# Fitting a nanobody to a cupin's mixed surface

A surface that mixes greasy side chains, charges and exposed backbone poses an awkward chemical problem. A binder has to cover the hydrocarbon while giving each polar group it buries a substitute for water. The site on this bacterial cupin domain-containing protein is such a surface, with leucine, phenylalanine and glutamate in a row along one strand.

Target sequence: MAEKIRESSAAHIGVVAARTEVDKITSGLRSAPLFEHGTLLVKFYAPRGHDAQTPHTRDEVYVIAQGRGTFFDGSERRPFVAGDMLFVAAGITHRFEQFSDDFGTWVMFYGPEGGEH

Starting nanobody: QVQLQESGGGLVQPGGSLRLSCAASGFIVRYLSMSWVRQAPGEGREWVSGIYGAGGSTDYADSVKGRFTIARDNVKNTLYLLMDSLKSDDTAVYYCAKRRHGDRNRPSVAFDSWGQGTQVTVSS

Predicted structure:
Amino acid sequence: MAEKIRESSAAHIGVVAARTEVDKITSGLRSAPLFEHGTLLVKFYAPRGHDAQTPHTRDEVYVIAQGRGTFFDGSERRPFVAGDMLFVAAGITHRFEQFSDDFGTWVMFYGPEGGEH
Amino acid sequence: QVQLQESGGGLVQPGGSLRLSCAASGFIVRYLSMSWVRQAPGEGREWVSGIYGAGGSTDYADSVKGRFTIARDNVKNTLYLLMDSLKSDDTAVYYCAKRRHGDRNRPSVAFDSWGQGTQVTVSS
């Protein structure tokens, strides 16, 4: 009996593939969903000009893929560069500011609605 | 906004087969939860099949089990519904839908994006 080849639980998504999907978005936030497993949702976010996002209902992690700028976390502004990791708790106002034209970031949402307590 | 476009519907005789396609833009189908939903004239929406997350487990409504197969092709970024042994009761507009993230129900009951649908007509 031959074994059926199963869809893999491993994934590999490059930044180029992620930006390709983001570039197809014609309205709304330039935020492309890419991967989901359990509570984990991975998106790629590449805003232009102004970051129009609103607070999210789950905890999130950004890992900056490209570019640089300033991150406002609801109380402080700090510069960021590619490779930086940023955490934002559910419900916290935040935005990217003064970011370079090539800016793009992975976004990982996880955990329950309302965040971990 | 992400976009979904269904195709592959048509007129077919009972016992026939069709393959529906759903092309996706703005997201990658391969690792996300997707569903097919259908609506017959004058009826509400009926969930048909789902494929879930990166693991790709599948589920089917009892009315289509053994006859329909949900699949996805990450090269083309496309969701499919392979329909065999079609019956007149399968006549409907078929929609593909992207599951709202955070929804853990099976079958999926919350969706944040829909296509415009493709008509399937099974007539004797």

All structures and binding outcomes here were computed predictions rather than measurements. Residues are numbered sequentially along each chain, without an antibody numbering scheme.

In the starting model, the binder's first antigen-binding loop, CDR1, lay along target residues P33 to E36, with further contacts from CDR2, CDR3 and the framework. Each mutant was built on and compared with the template, meaning the best design so far. All mutations were in the binder.

## 1. Y31V+L32F

With Y31V+L32F, the modelled complex seemed far more loosely bound. In CDR1, Y31 had rested against target A11, I13 and F35 and shared a backbone hydrogen bond with E36, while binder L32 covered target P33 through E36. The mutant had no reliable pose and was dropped. Shrinking one side chain and enlarging its neighbor may have spoiled the fit, though their effects could not be separated.

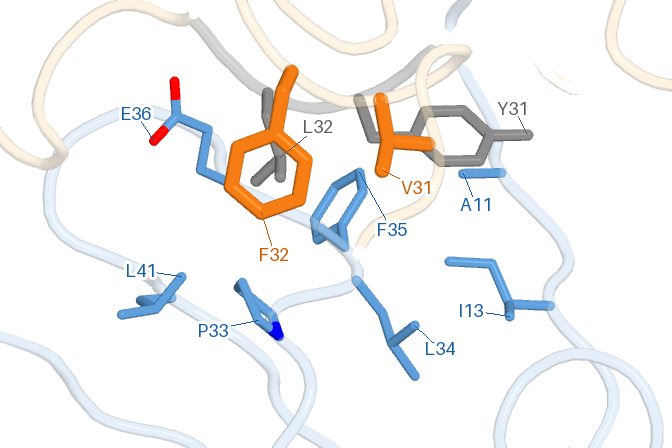
Y31V+L32F near target A11, I13, P33 to E36 and L41, with old side chains in gray, new ones in orange and target residues in blue. These views use one predicted model apiece and draw its polar contacts as dashes; the text follows the consensus of the predictions, so the two can differ.

## 2. I51K

Once I51K was introduced, binding was expected to fall far below the template's. This CDR2 isoleucine had only grazed target E7, yet the mutant could not be placed with confidence. The contacts did not explain so large a loss. One possibility is that a charge at this often buried position disturbed the loop's support.

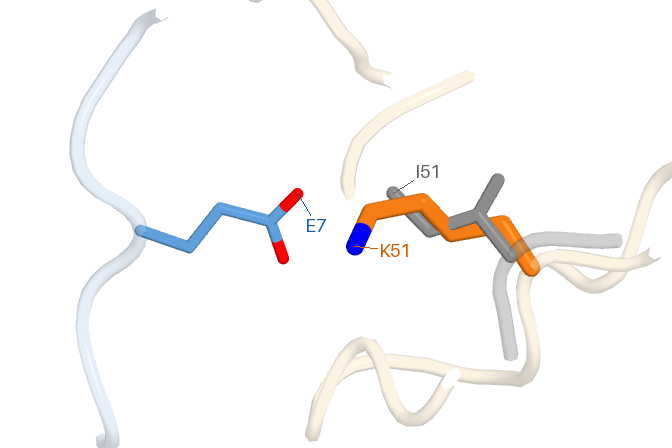
I51K beside target E7.

## 3. L32R

After L32R, the predicted affinity was much lower. Leucine's packing along target P33 through E36 gave way to an uncertain binding geometry. Although target E36 offered an opposite charge, the largely nonpolar surroundings probably could not repay the cost of stripping water from arginine.

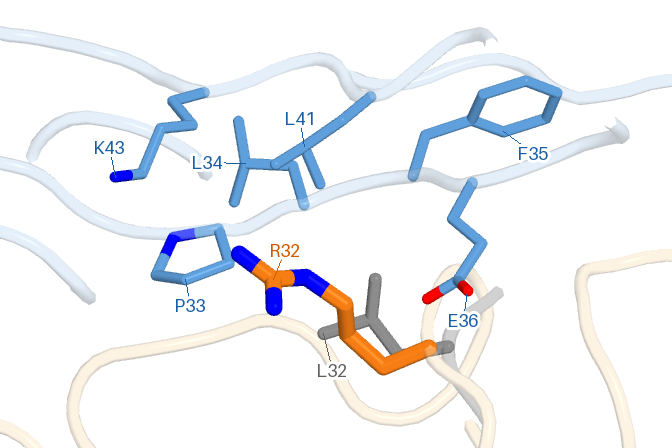
L32R laid onto the template's pose, with target P33 to E36, L41 and K43.

## 4. Y31M

The next change was Y31M, and the predicted outcome was a steep decline in binding. No dependable pose emerged. Methionine is hydrophobic, but its flexible chain may have been a poor substitute for a broad, rigid ring against target A11, I13 and F35. The starting design remained the template.

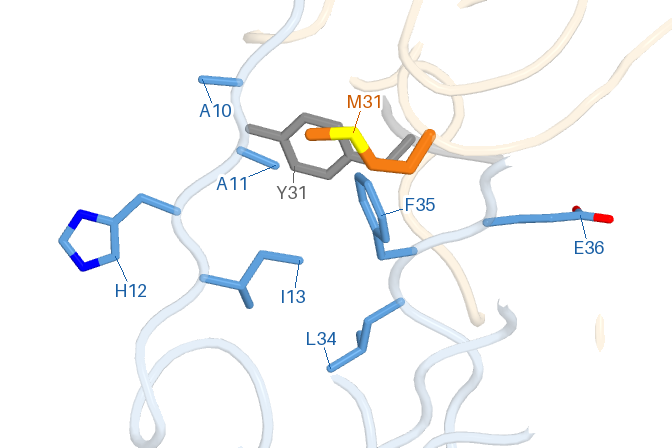
Y31M among target A10 to I13 and L34 to E36.

## 5. L32M

My read on the prediction for L32M: probably a gain in affinity. Methionine kept leucine's contacts with target P33 through E36 and also reached L41. A longer, unbranched, uncharged side chain plausibly followed this surface more closely. The mutant became the template.

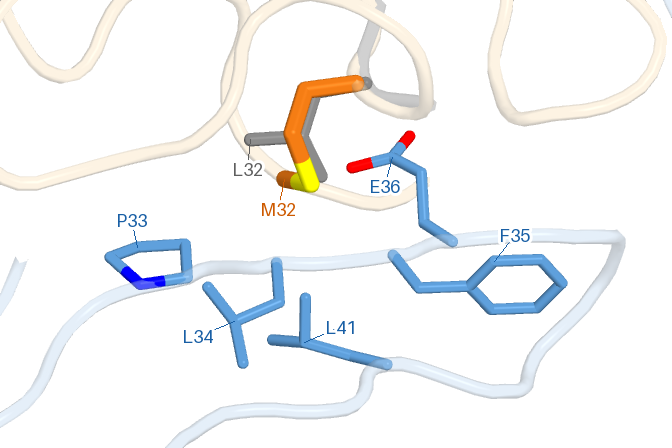
L32M with target P33 to E36 and L41.

## 6. G53I+G56R

With G53I+G56R, the computed complex looked much more weakly held. Of these CDR2 glycines, G53 had brushed target E36 and G56 had made no lasting contact. The pair left the binder without a credible placement and was discarded. Either new side chain could have crowded the interface or restricted the loop's shape.

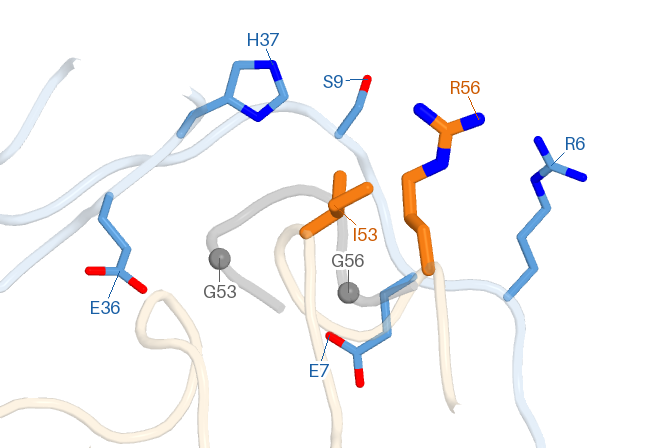
G53I+G56R near target R6, E7, S9, E36 and H37.

## 7. G26Y

For the G26Y mutant, binding was expected to decrease sharply relative to the template. G26, in CDR1, had hydrogen-bonded through its backbone to target E21, whereas the mutant had no convincing pose. Glycine allows backbone angles that other residues resist, so tyrosine may have distorted the loop or simply lacked room.

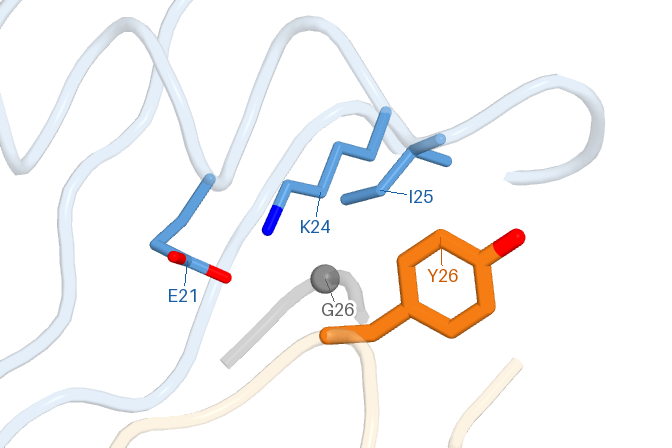
G26Y near target E21, K24 and I25.

## 8. G53K

After G53K, the computed affinity was lower. Lysine packed against target E36 and H37, where glycine had hardly reached E36. Elsewhere, however, binder I28 lost contact with target E21, M32 with target L41, and A54 with target F35. Accommodating lysine apparently cost more than it gained, even beside an acidic residue, and the template stood.

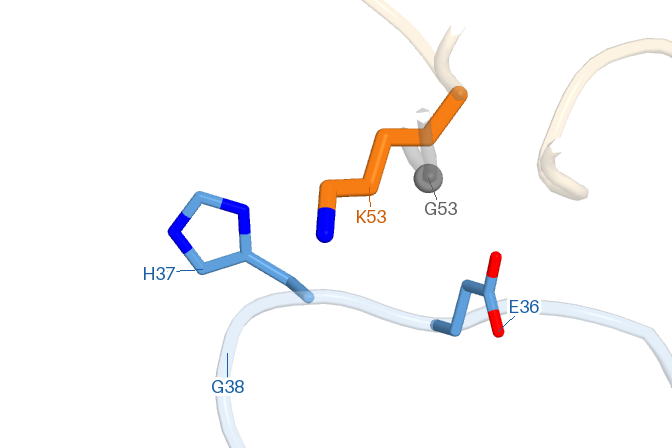
G53K with target E36, H37 and G38.

## 9. Y31L

The binder next received Y31L, and predicted binding declined severely. Tyrosine's seat on target A11, I13 and F35 was replaced by no trustworthy arrangement. Taken with Y31M, this suggested that hydrophobicity alone was insufficient here, and that tyrosine's shape or perhaps its hydroxyl mattered.

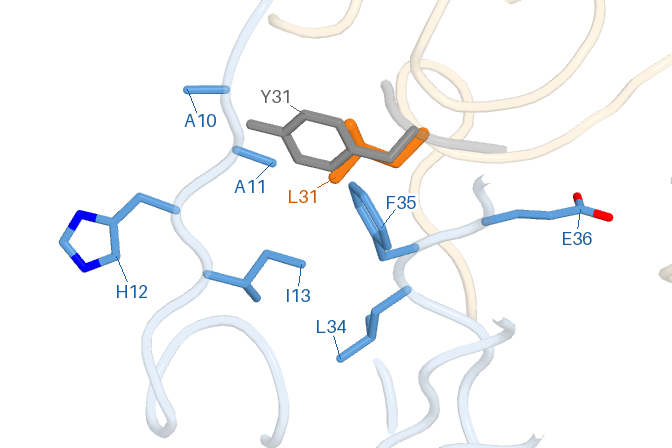
Y31L among target A10 to I13 and L34 to E36.

## 10. G53Q

I read the prediction for G53Q as a probable gain in affinity. Like lysine, glutamine extended glycine's glancing contact into packing against target E36 and H37, but it also hydrogen-bonded to the backbone of G38. That bond from a neutral amide may explain the difference. Binder M32 lost its contact with target L41, which was apparently dispensable. G53Q joined L32M in the template.

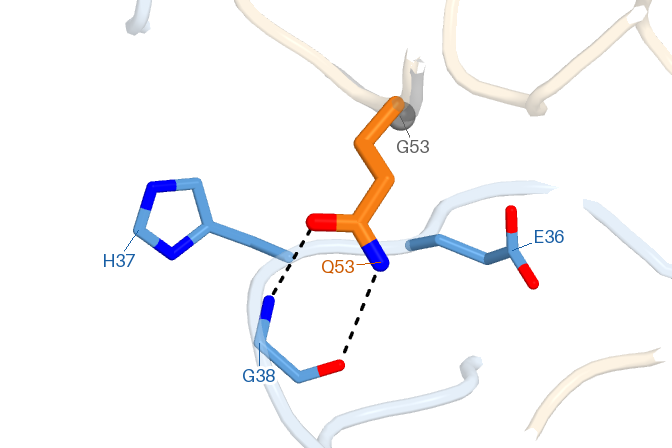
G53Q with target E36, H37 and G38.

## 11. G55S+H101F

With G55S+H101F, the modelled complex seemed about as tightly bound as before. In CDR2, G55 had skimmed target E7 to S9, and serine only skimmed E7. In the template's CDR3, H101 packed against target E36, T39 and L41, hydrogen-bonding to E36, R58 and the T39 backbone. Phenylalanine gave up those bonds but added packing against target L40 and R58, possibly an even trade. Neither mutation was kept.

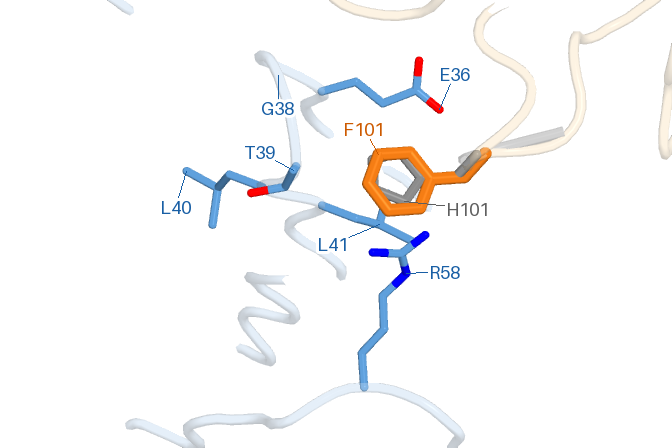
H101F with target E36, G38 to L41 and R58.

## 12. I28L+G55R

Once I28L+G55R was in place, binding was expected to increase over the template's. In CDR1, leucine preserved isoleucine's backbone bond with target P33 and its contact with L34, while adding I13 and E21. In CDR2, arginine left glycine's faint contacts behind and leaned on target H37. Leucine's different branching and arginine's reach could each have helped, but neither was tested alone. Both entered the template.

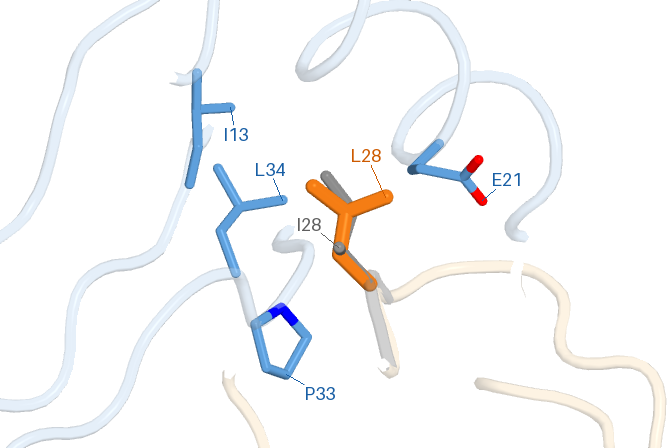
I28L with target I13, E21, P33 and L34.

## 13. A54F

After A54F, the predicted affinity was essentially the same. This CDR2 position retained its contact with target F35 and its backbone bond with E36, while the ring also reached S8 through A11 and H37. The contacts did not reveal why wider coverage brought no benefit, and alanine stayed.

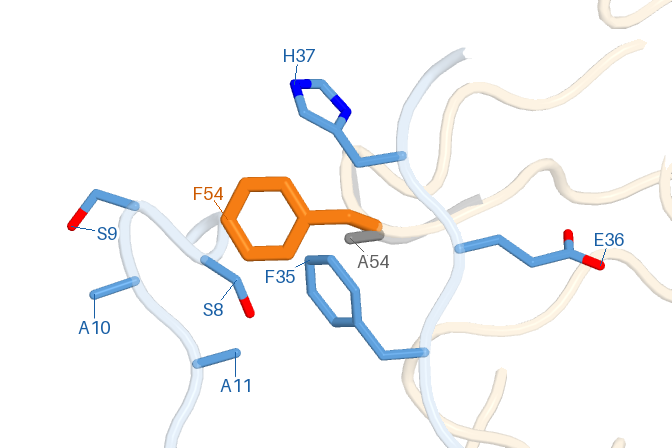
A54F with target S8 to A11 and F35 to H37.

## 14. G56Y

Another change, G56Y, produced a large decline in predicted binding. Glycine had lightly touched target I5, whereas tyrosine pressed against E7. Meanwhile, binder Q53 lost its bond to target G38, and binder A54 lost both its packing against target F35 and its backbone bond with E36. The bulky residue probably pulled CDR2 out of alignment, and it was not retained.

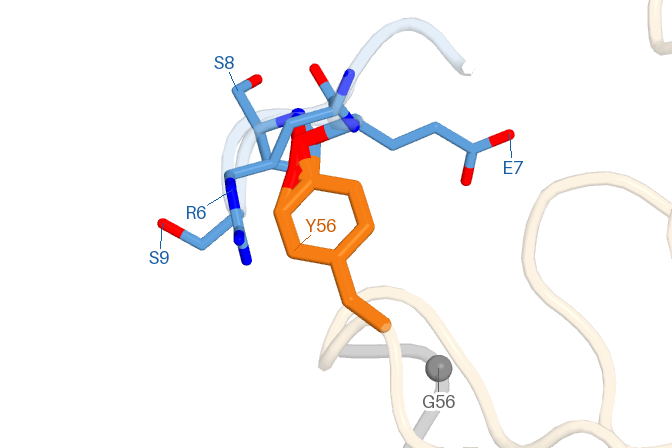
G56Y beside target R6 to S9.

## 15. S57T

My read on the modelled S57T mutant: probably no real difference in affinity. The CDR2 serine had lacked a consistent target partner, and threonine scarcely met target E7. Binder M32 regained target L41 without an evident benefit. The result suited a conservative swap at the interface's edge, and the template was unchanged.

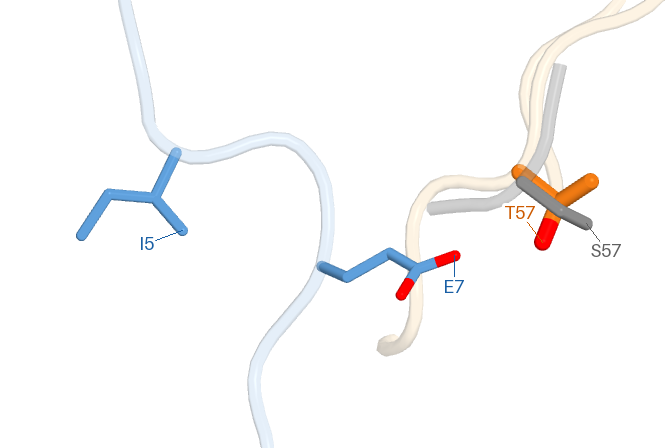
S57T near target I5 and E7.

## What this target wants from a binder

The best design carried I28L+L32M+G53Q+G55R. It was predicted to bind far better than the starting nanobody, with moderate confidence in the modelled interface.

Final sequence: QVQLQESGGGLVQPGGSLRLSCAASGFLVRYMSMSWVRQAPGEGREWVSGIYQARGSTDYADSVKGRFTIARDNVKNTLYLLMDSLKSDDTAVYYCAKRRHGDRNRPSVAFDSWGQGTQVTVSS

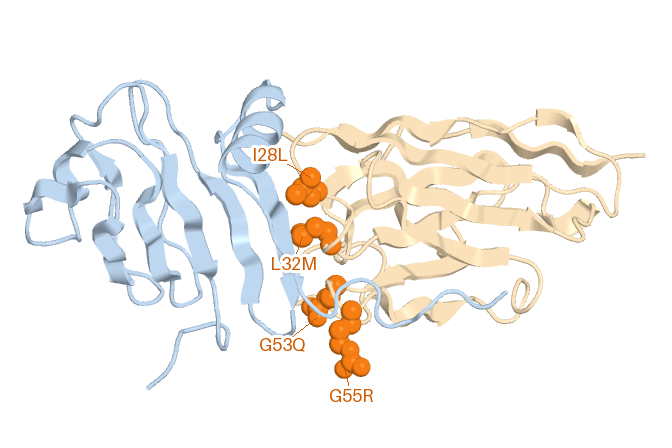
The final complex, with the target in pale blue, the binder in pale orange and the side chains changed by I28L+L32M+G53Q+G55R as orange spheres.

The predictions favor a binder that follows the target's P33 to H37 strand, held by backbone hydrogen bonds from binder positions 28, 31, 33 and 54. In CDR1, they favor tyrosine at 31 and flexible, nonpolar methionine at 32. In CDR2, they favor a neutral amide at 53 that can reach the target's G38 backbone. Leucine at 28 and arginine at 55 are supported only as a pair.

Alanine appears sufficient at binder position 54, and 57 accepts serine or threonine. At 101, histidine supplies a polar network, although phenylalanine was tolerated alongside G55S.

The predictions argue against aliphatic replacements for binder Y31, positive charges at 32, 51 or 53, and bulky residues in place of G26 or G56. Added contacts are expected to help little if they cost the binder its backbone bonds to the strand.